The target is a DUF306 domain-containing protein from Nonlabens.

Target sequence: MKARILFFSLMALAFVSCQELEDINGSYEVVTVDGQDMTGEGITINIDMSEKGNSISGNNSCNQYSGNFKNPEGNEVDMGPMMGTKIYCVEKAQIEKKYMTQLALVKKAELKKNYLRLMDEDGNVLIKAKRVDE

Starting nanobody, numbered sequentially along the chain: EVQLVESGGGVVQPGGSLRLSCAASGFTFSDHIMYWYRQAAGIERELIAAIFPDGSTGYVDSVKGRFTISRDNSENTMYLQMNSLRAEDTGLYYCATHAKNPRGFIQLYWGQGTLVTVSS

In silico complex, binder last:
Amino acid sequence: MKARILFFSLMALAFVSCQELEDINGSYEVVTVDGQDMTGEGITINIDMSEKGNSISGNNSCNQYSGNFKNPEGNEVDMGPMMGTKIYCVEKAQIEKKYMTQLALVKKAELKKNYLRLMDEDGNVLIKAKRVDE
Amino acid sequence: EVQLVESGGGVVQPGGSLRLSCAASGFTFSDHIMYWYRQAAGIERELIAAIFPDGSTGYVDSVKGRFTISRDNSENTMYLQMNSLRAEDTGLYYCATHAKNPRGFIQLYWGQGTLVTVSS
């Protein structure tokens, strides 16, 4: 009787290692970047994942940006190069730089309770964004 | 309804040039970021160039200096001038834009694609 309970526990651990990326399609407003509150700075994310390809786009507080990414396995993401407008916004320069720097380090993604969590390889949250589309 | 129609593809020798066009309708063209994607056989579509409402442009490294994206807002048309073409530029070329779908989500809309073949 007790040996069967231990067998179920081992199977539960195996399932944690195979977690798949949830449907993250949609529009988001960024609330934190590298642990710093950036709510209301106008940083946005749009994600479109399909069989035809995966794109990320938005506003980084000053400039519009867009790029590709791949989802090779599970919740892993492989960010491609970002294209963007090149407006210089004196008051937003640090925010824009911090956001784009953290975005380039993203290796994993997950969606929890309407919050998109973009993470490094170790699972540290680099960017957190609230879903805003219906 | 968002509609995008590519044209101008064809067969060209290495080092040659082609100009692609994308005719757009069903949205306010001048307010949208417009994209060129390409798809080689066996590979996912890749973003290669973008042109923004303010006229600024972006390119991936593999096409910088050879390709020029442009737009004519009076004709609702985007262009891709492709110079110094190489064999690796062979593929289907798509224009695309983001727009809201009827459910309120931002979605990428695509044209049918136009085939570019670079061969000797």

All structures and binding outcomes here are computed predictions, and none has been measured in an experiment.

True or false: relative to the starting design, S56M/H98F would favor binding to the target.

Prediction: False; it is expected to disfavor binding. The mutations replace polar side chains in CDR2 and CDR3 with hydrophobic ones. Neither design can be placed reliably on the target, so contacts do not explain the loss, and neither mutation can be blamed alone.

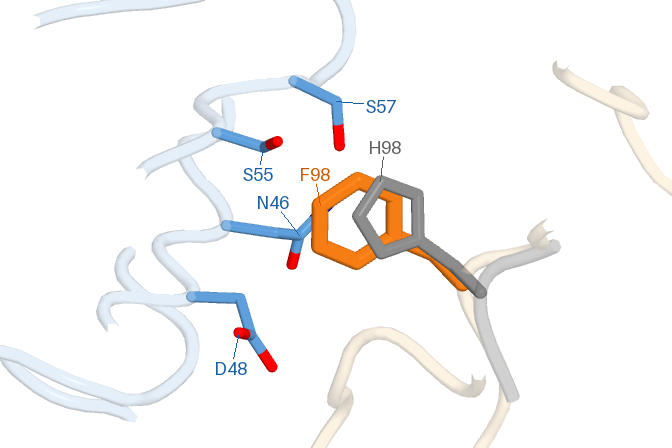
H98F with target Asn46, Asp48, Ser55 and Ser57, showing the old side chain in gray, the new one in orange and the target's residues in blue. Each close-up shows one of several predicted models, with close polar atoms joined by dashes; the text goes by what most predictions agree on, which may be fewer bonds.

Does G58S weaken or strengthen the grip of this binder on the target?

Prediction: It weakens the modelled grip. Serine adds a small polar side chain to CDR2 and allows less backbone freedom than glycine. Whether either matters is unclear, since the binding geometry is uncertain before and after.

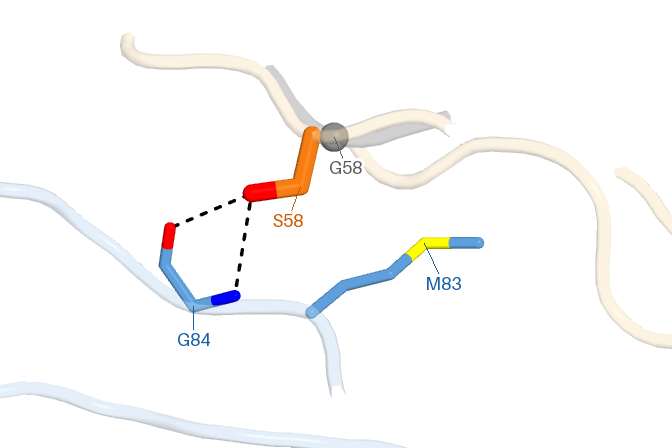
G58S with target Met83 and Gly84.

What would you expect S56R to do to the strength of binding, if anything?

Prediction: Probably weaken it. A short, neutral CDR2 side chain becomes long and positively charged. There is no dependable model of either complex in which to look for a cause.

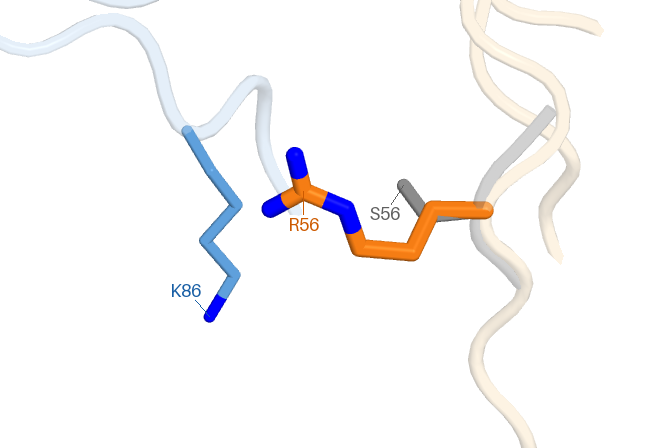
S56R with target Lys86, the old binder overlaid on the new pose.

Is L108M affinity-enhancing, affinity-reducing or affinity-neutral?

Prediction: About affinity-neutral. This CDR3 mutation trades branched leucine for a more flexible hydrophobic side chain of similar size. The binder's placement stays unresolved, and the starting design remains the best design so far.

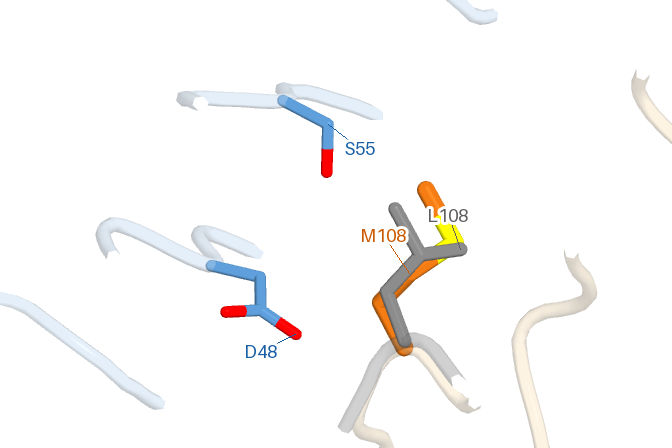
L108M with target Asp48 and Ser55.

True or false: relative to the best design so far, H98A/I106E would favor binding.

Prediction: False; predicted binding is weaker. CDR3 loses the histidine ring at one position and exchanges a hydrophobic side chain for a negative charge at another. Their effects cannot be separated, and there are no trustworthy contacts to interpret.

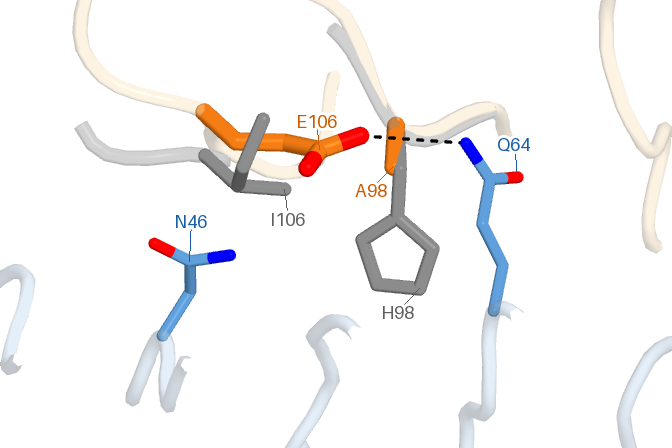
H98A/I106E with target Asn46 and Gln64, the old binder overlaid on the new pose.

Would Y59K/L108R loosen or tighten the binder's hold?

Prediction: Loosen it. An aromatic residue in CDR2 and an aliphatic one in CDR3 both become positively charged. With the binder's orientation still unsettled, the loss cannot be traced to any particular repulsion or missing contact.

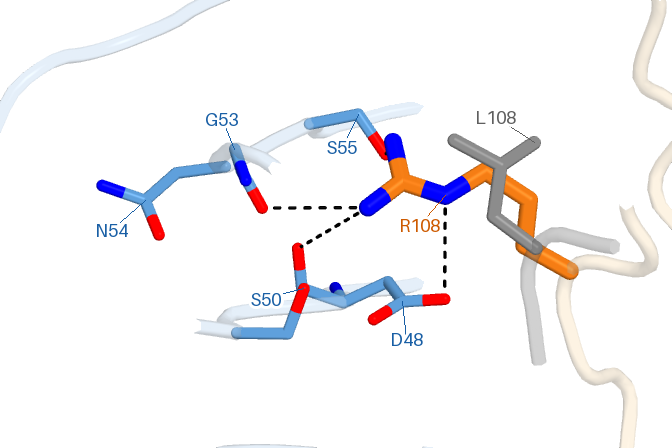
L108R with target Asp48, Ser50, Gly53, Asn54 and Ser55.

What effect, if any, would you expect A50L to have on binding strength?

Prediction: Probably a decrease. Leucine needs more room than alanine and could crowd its surroundings in CDR2, though that is only a guess without a reliable complex. The mutation is not kept.

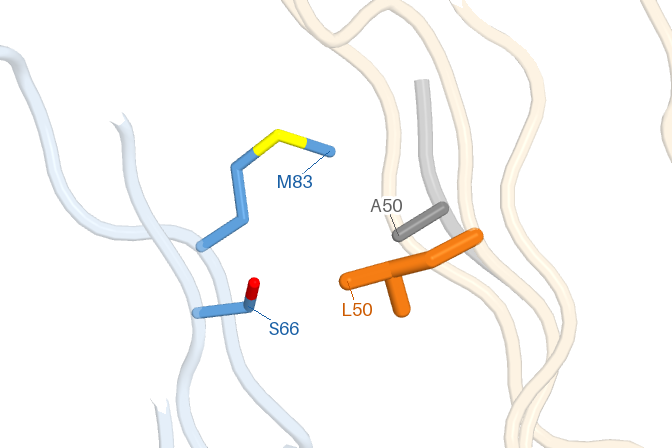
A50L with target Ser66 and Met83.

How would you categorise T57Q/Y59F: affinity-enhancing, affinity-reducing or affinity-neutral?

Prediction: Roughly affinity-neutral. One polar CDR2 side chain grows longer, while another loses its hydroxyl and keeps its ring. The mutant still has no well-defined place on the target, and the starting design is retained.

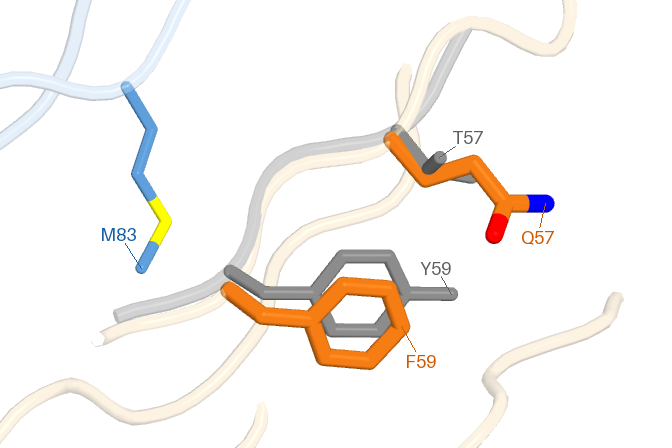
T57Q/Y59F with target Met83.

True or false: compared with the best design so far, H98W would favor binding.

Prediction: True, and by a large margin. With His98 in CDR3, the binder has no convincing placement. With Trp98 it has one, and the tryptophan lies against two stretches of target strand: Asn46, Ile47 and Asp48, and Ser55, Ile56 and Ser57. It also forms a hydrogen bond to target Ser57.

The broad indole ring system can cover a strand surface, and its NH can donate a hydrogen bond, a combination that plausibly suits this partly polar patch. H98W is carried forward.

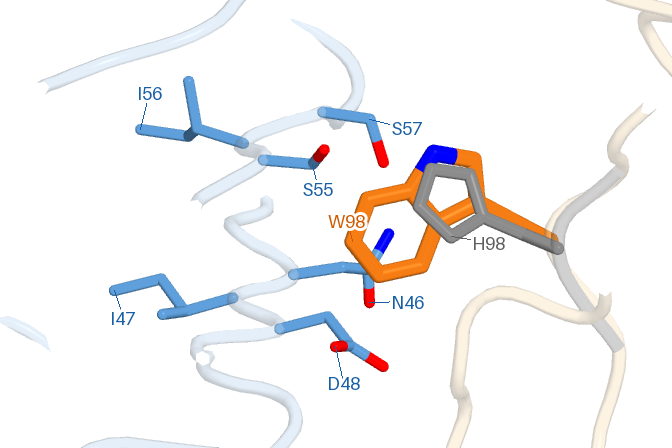
H98W with target Asn46 to Asp48 and Ser55 to Ser57.

Does I106Q weaken or strengthen the grip of the binder that now carries Trp98?

Prediction: It strengthens the computed grip. Ile106 in CDR3 rests against target Asn46. Gln106 keeps that contact and adds a hydrogen bond, involving backbone, to target Ser27, while the binder's neighbouring Phe105 gains contact with target Gly26. An amide probably suits these polar strand residues better than a purely hydrophobic side chain does. The best design so far is now H98W/I106Q.

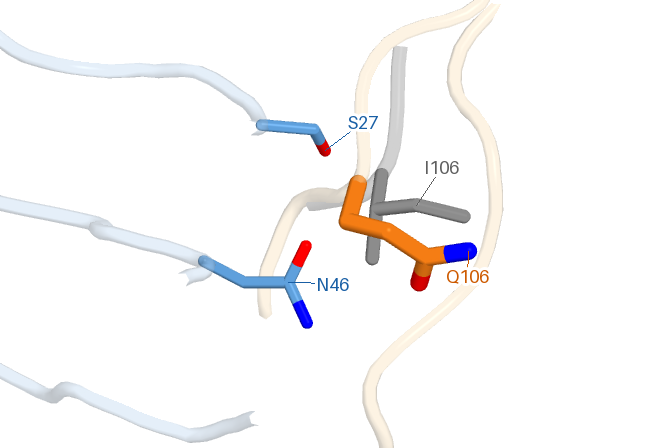
I106Q with target Ser27 and Asn46.

What would you expect W98Y to do to binding, if anything?

Prediction: Probably weaken it greatly. Trp98 spans the target strands around Ile47 and Ile56 and hydrogen-bonds to target Ser57, whereas the Tyr98 mutant can no longer be positioned with confidence. Tyrosine is also aromatic and able to donate a hydrogen bond, so the size and shape of the indole appear to matter. Trp98 stays.

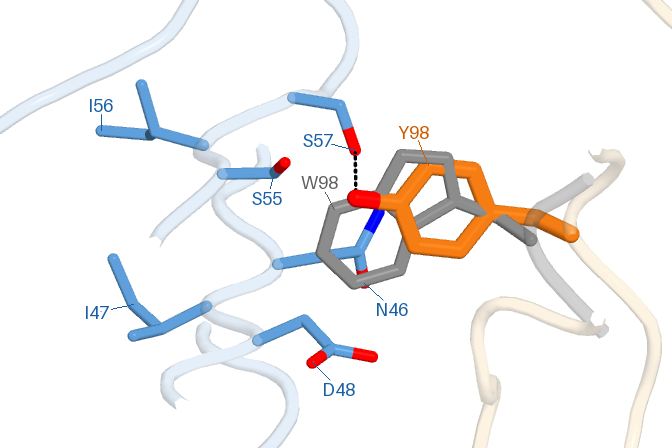
W98Y with target Asn46 to Asp48 and Ser55 to Ser57.

Does W98G count as affinity-enhancing, affinity-reducing or affinity-neutral?

Prediction: Strongly affinity-reducing. The tryptophan's packing and hydrogen bond disappear, and Gly98 makes no consistent contact with the target. Elsewhere, binder Ile33 loses contact with target Gln64, binder Tyr37 loses its hydrogen bond to target Ser55, and binder Leu47 comes away from target Ser66.

A new contact between binder Ser56 and target Thr85 does not compensate. These wider changes suggest that Trp98 helps hold the rest of the interface in position, and it is retained.

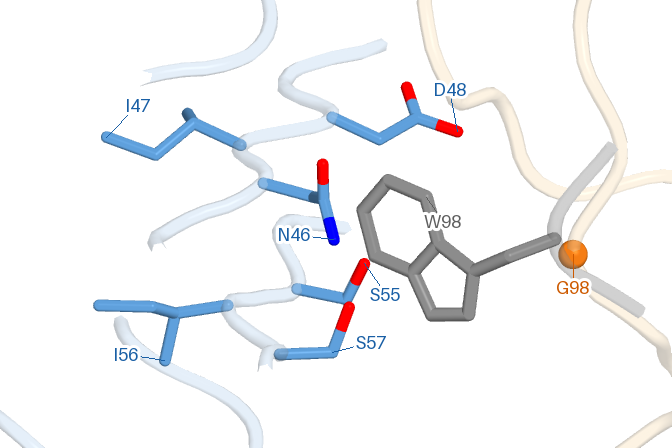
W98G with target Asn46 to Asp48 and Ser55 to Ser57.

True or false: relative to the best design so far, Y35Q/F52D would favor binding.

Prediction: False; it is expected to disfavor binding heavily. Tyr35 in CDR1 touches and hydrogen-bonds to target Ser66, while Phe52 in CDR2 lies against target Gln64, Met83, Gly84 and Thr85. With both rings gone, the binder has no reliable placement.

A short, charged aspartate is probably a poor substitute for phenylalanine beside a methionine, and glutamine may not reproduce the tyrosine's fit. Either mutation or both could be responsible, and neither is kept.

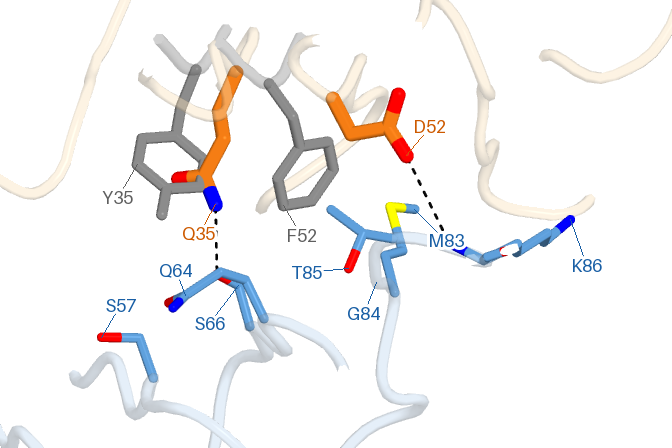
Y35Q/F52D with target residues including Gln64, Ser66, Met83, Gly84 and Thr85.

Would D54W/W98T weaken or strengthen the binder's hold on the target?

Prediction: Weaken it sharply. Asp54 in CDR2 only grazes target Thr85 and Ile87, whereas Trp98 is extensively engaged with the strands around target Ile47 and Ile56. The mutant's binding geometry is uncertain. Losing the indole at 98 is the likely cause, given the single mutations there, although D54W is not tested alone. The best design so far is unchanged.

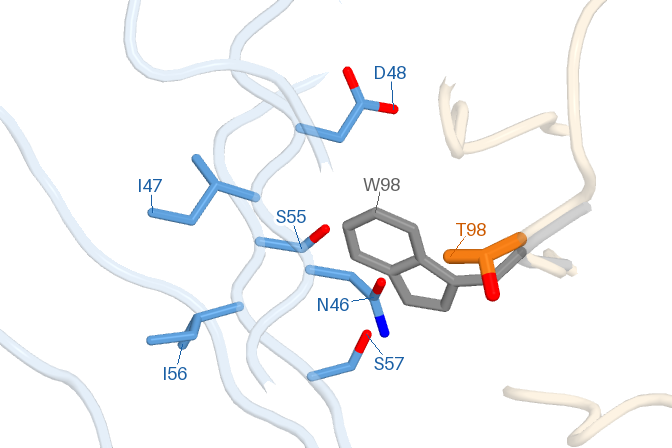
W98T with target Asn46 to Asp48 and Ser55 to Ser57.

How, if at all, would you expect P53Q/F105R to change the strength of binding?

Prediction: Probably strengthen it. Position 53 in CDR2 only brushes target Gln64, whether it holds proline or glutamine. In CDR3, Phe105 contacts target Gly26 and Asp133. Arg105 gives up the glycine contact but stays against Asp133, a loop residue, and forms a salt bridge with it.

That attraction seems to outweigh the nearby positive charge of target Arg131. The contacts point toward F105R, but a contribution from P53Q cannot be excluded. Both mutations are carried forward.

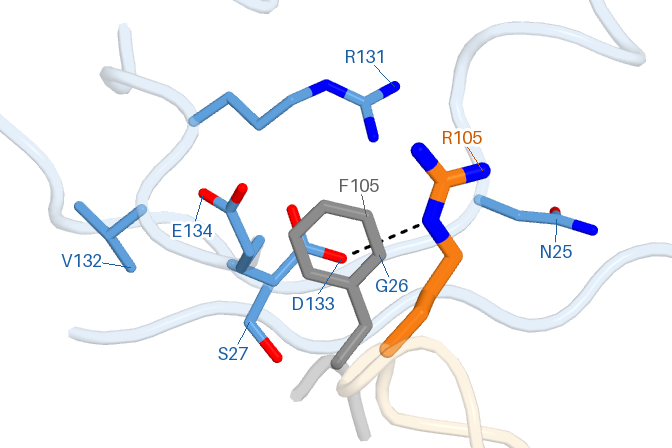
F105R with target residues including Gly26, Arg131 and Asp133.

Would you class G58M as affinity-enhancing, affinity-reducing or affinity-neutral?

Prediction: Strongly affinity-reducing. Gly58 in CDR2 scarcely reaches target Met83, and Met58 makes fuller contact with it. However, the binder's framework loses the backbone-to-backbone hydrogen bond from Arg45 to target Lys52, along with the backbone hydrogen bond between Leu47 and target Asn68. The added bulk may shift the binder, so that a local gain in packing costs more elsewhere. Gly58 stays.

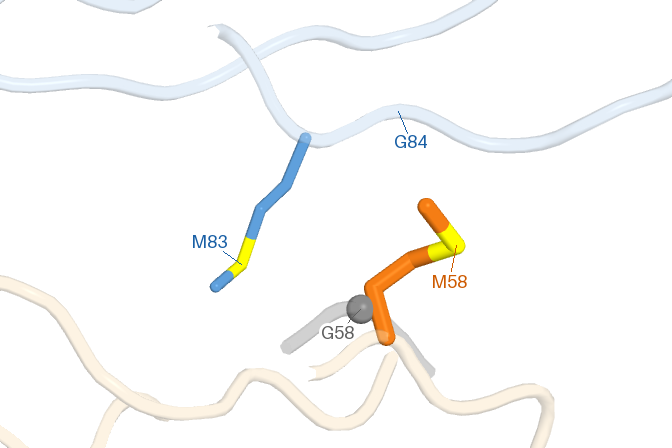
G58M with target Met83 and Gly84.

Which design ranks highest overall?

The P53Q/H98W/F105R/I106Q mutant does. It is predicted to bind far better than the starting design, and its interface is modelled with confidence.

Its sequence: EVQLVESGGGVVQPGGSLRLSCAASGFTFSDHIMYWYRQAAGIERELIAAIFQDGSTGYVDSVKGRFTISRDNSENTMYLQMNSLRAEDTGLYYCATWAKNPRGRQQLYWGQGTLVTVSS

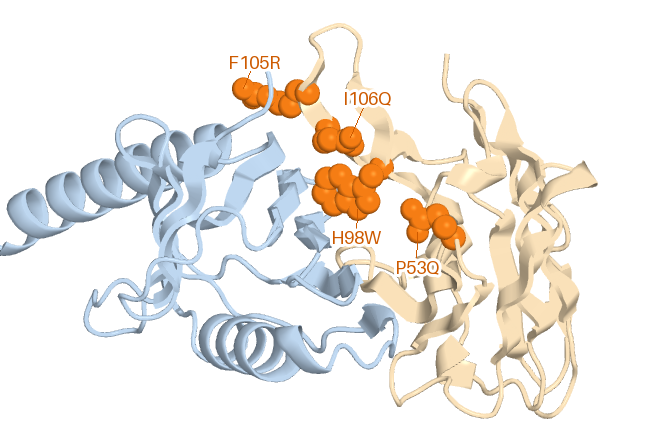
The whole final complex, with the target in pale blue, the binder in pale orange and the side chains that differ from the start as orange spheres.

What does this target want from a binder?

Above all, the predictions favor tryptophan at binder position 98, lying across the target strands and hydrogen-bonding to target Ser57. Further along CDR3, they favor polar glutamine over isoleucine at 106, although that residue is not among the final model's main contacts. They also favor arginine at 105 facing target Asp133, a change tested only together with Gln53.

The rest of the modelled interface mixes packing with hydrogen bonds. Aromatic Phe52 and aliphatic Ile33 and Leu47 of the binder cover the area around target Gln64, Ser66 and Met83, while binder Tyr35 and Tyr37 bond to target Ser66 and Ser55, respectively. Binder Glu44 rests on target Gly53, and hydrogen bonds involving backbone link binder Arg45, Leu47 and Leu108 to target Lys52, Asn68 and Asp48, in that order.

The predictions argue against replacing Trp98, even with tyrosine, against exchanging the rings at 35 and 52 together for polar side chains, and against putting a bulky residue such as methionine in place of Gly58.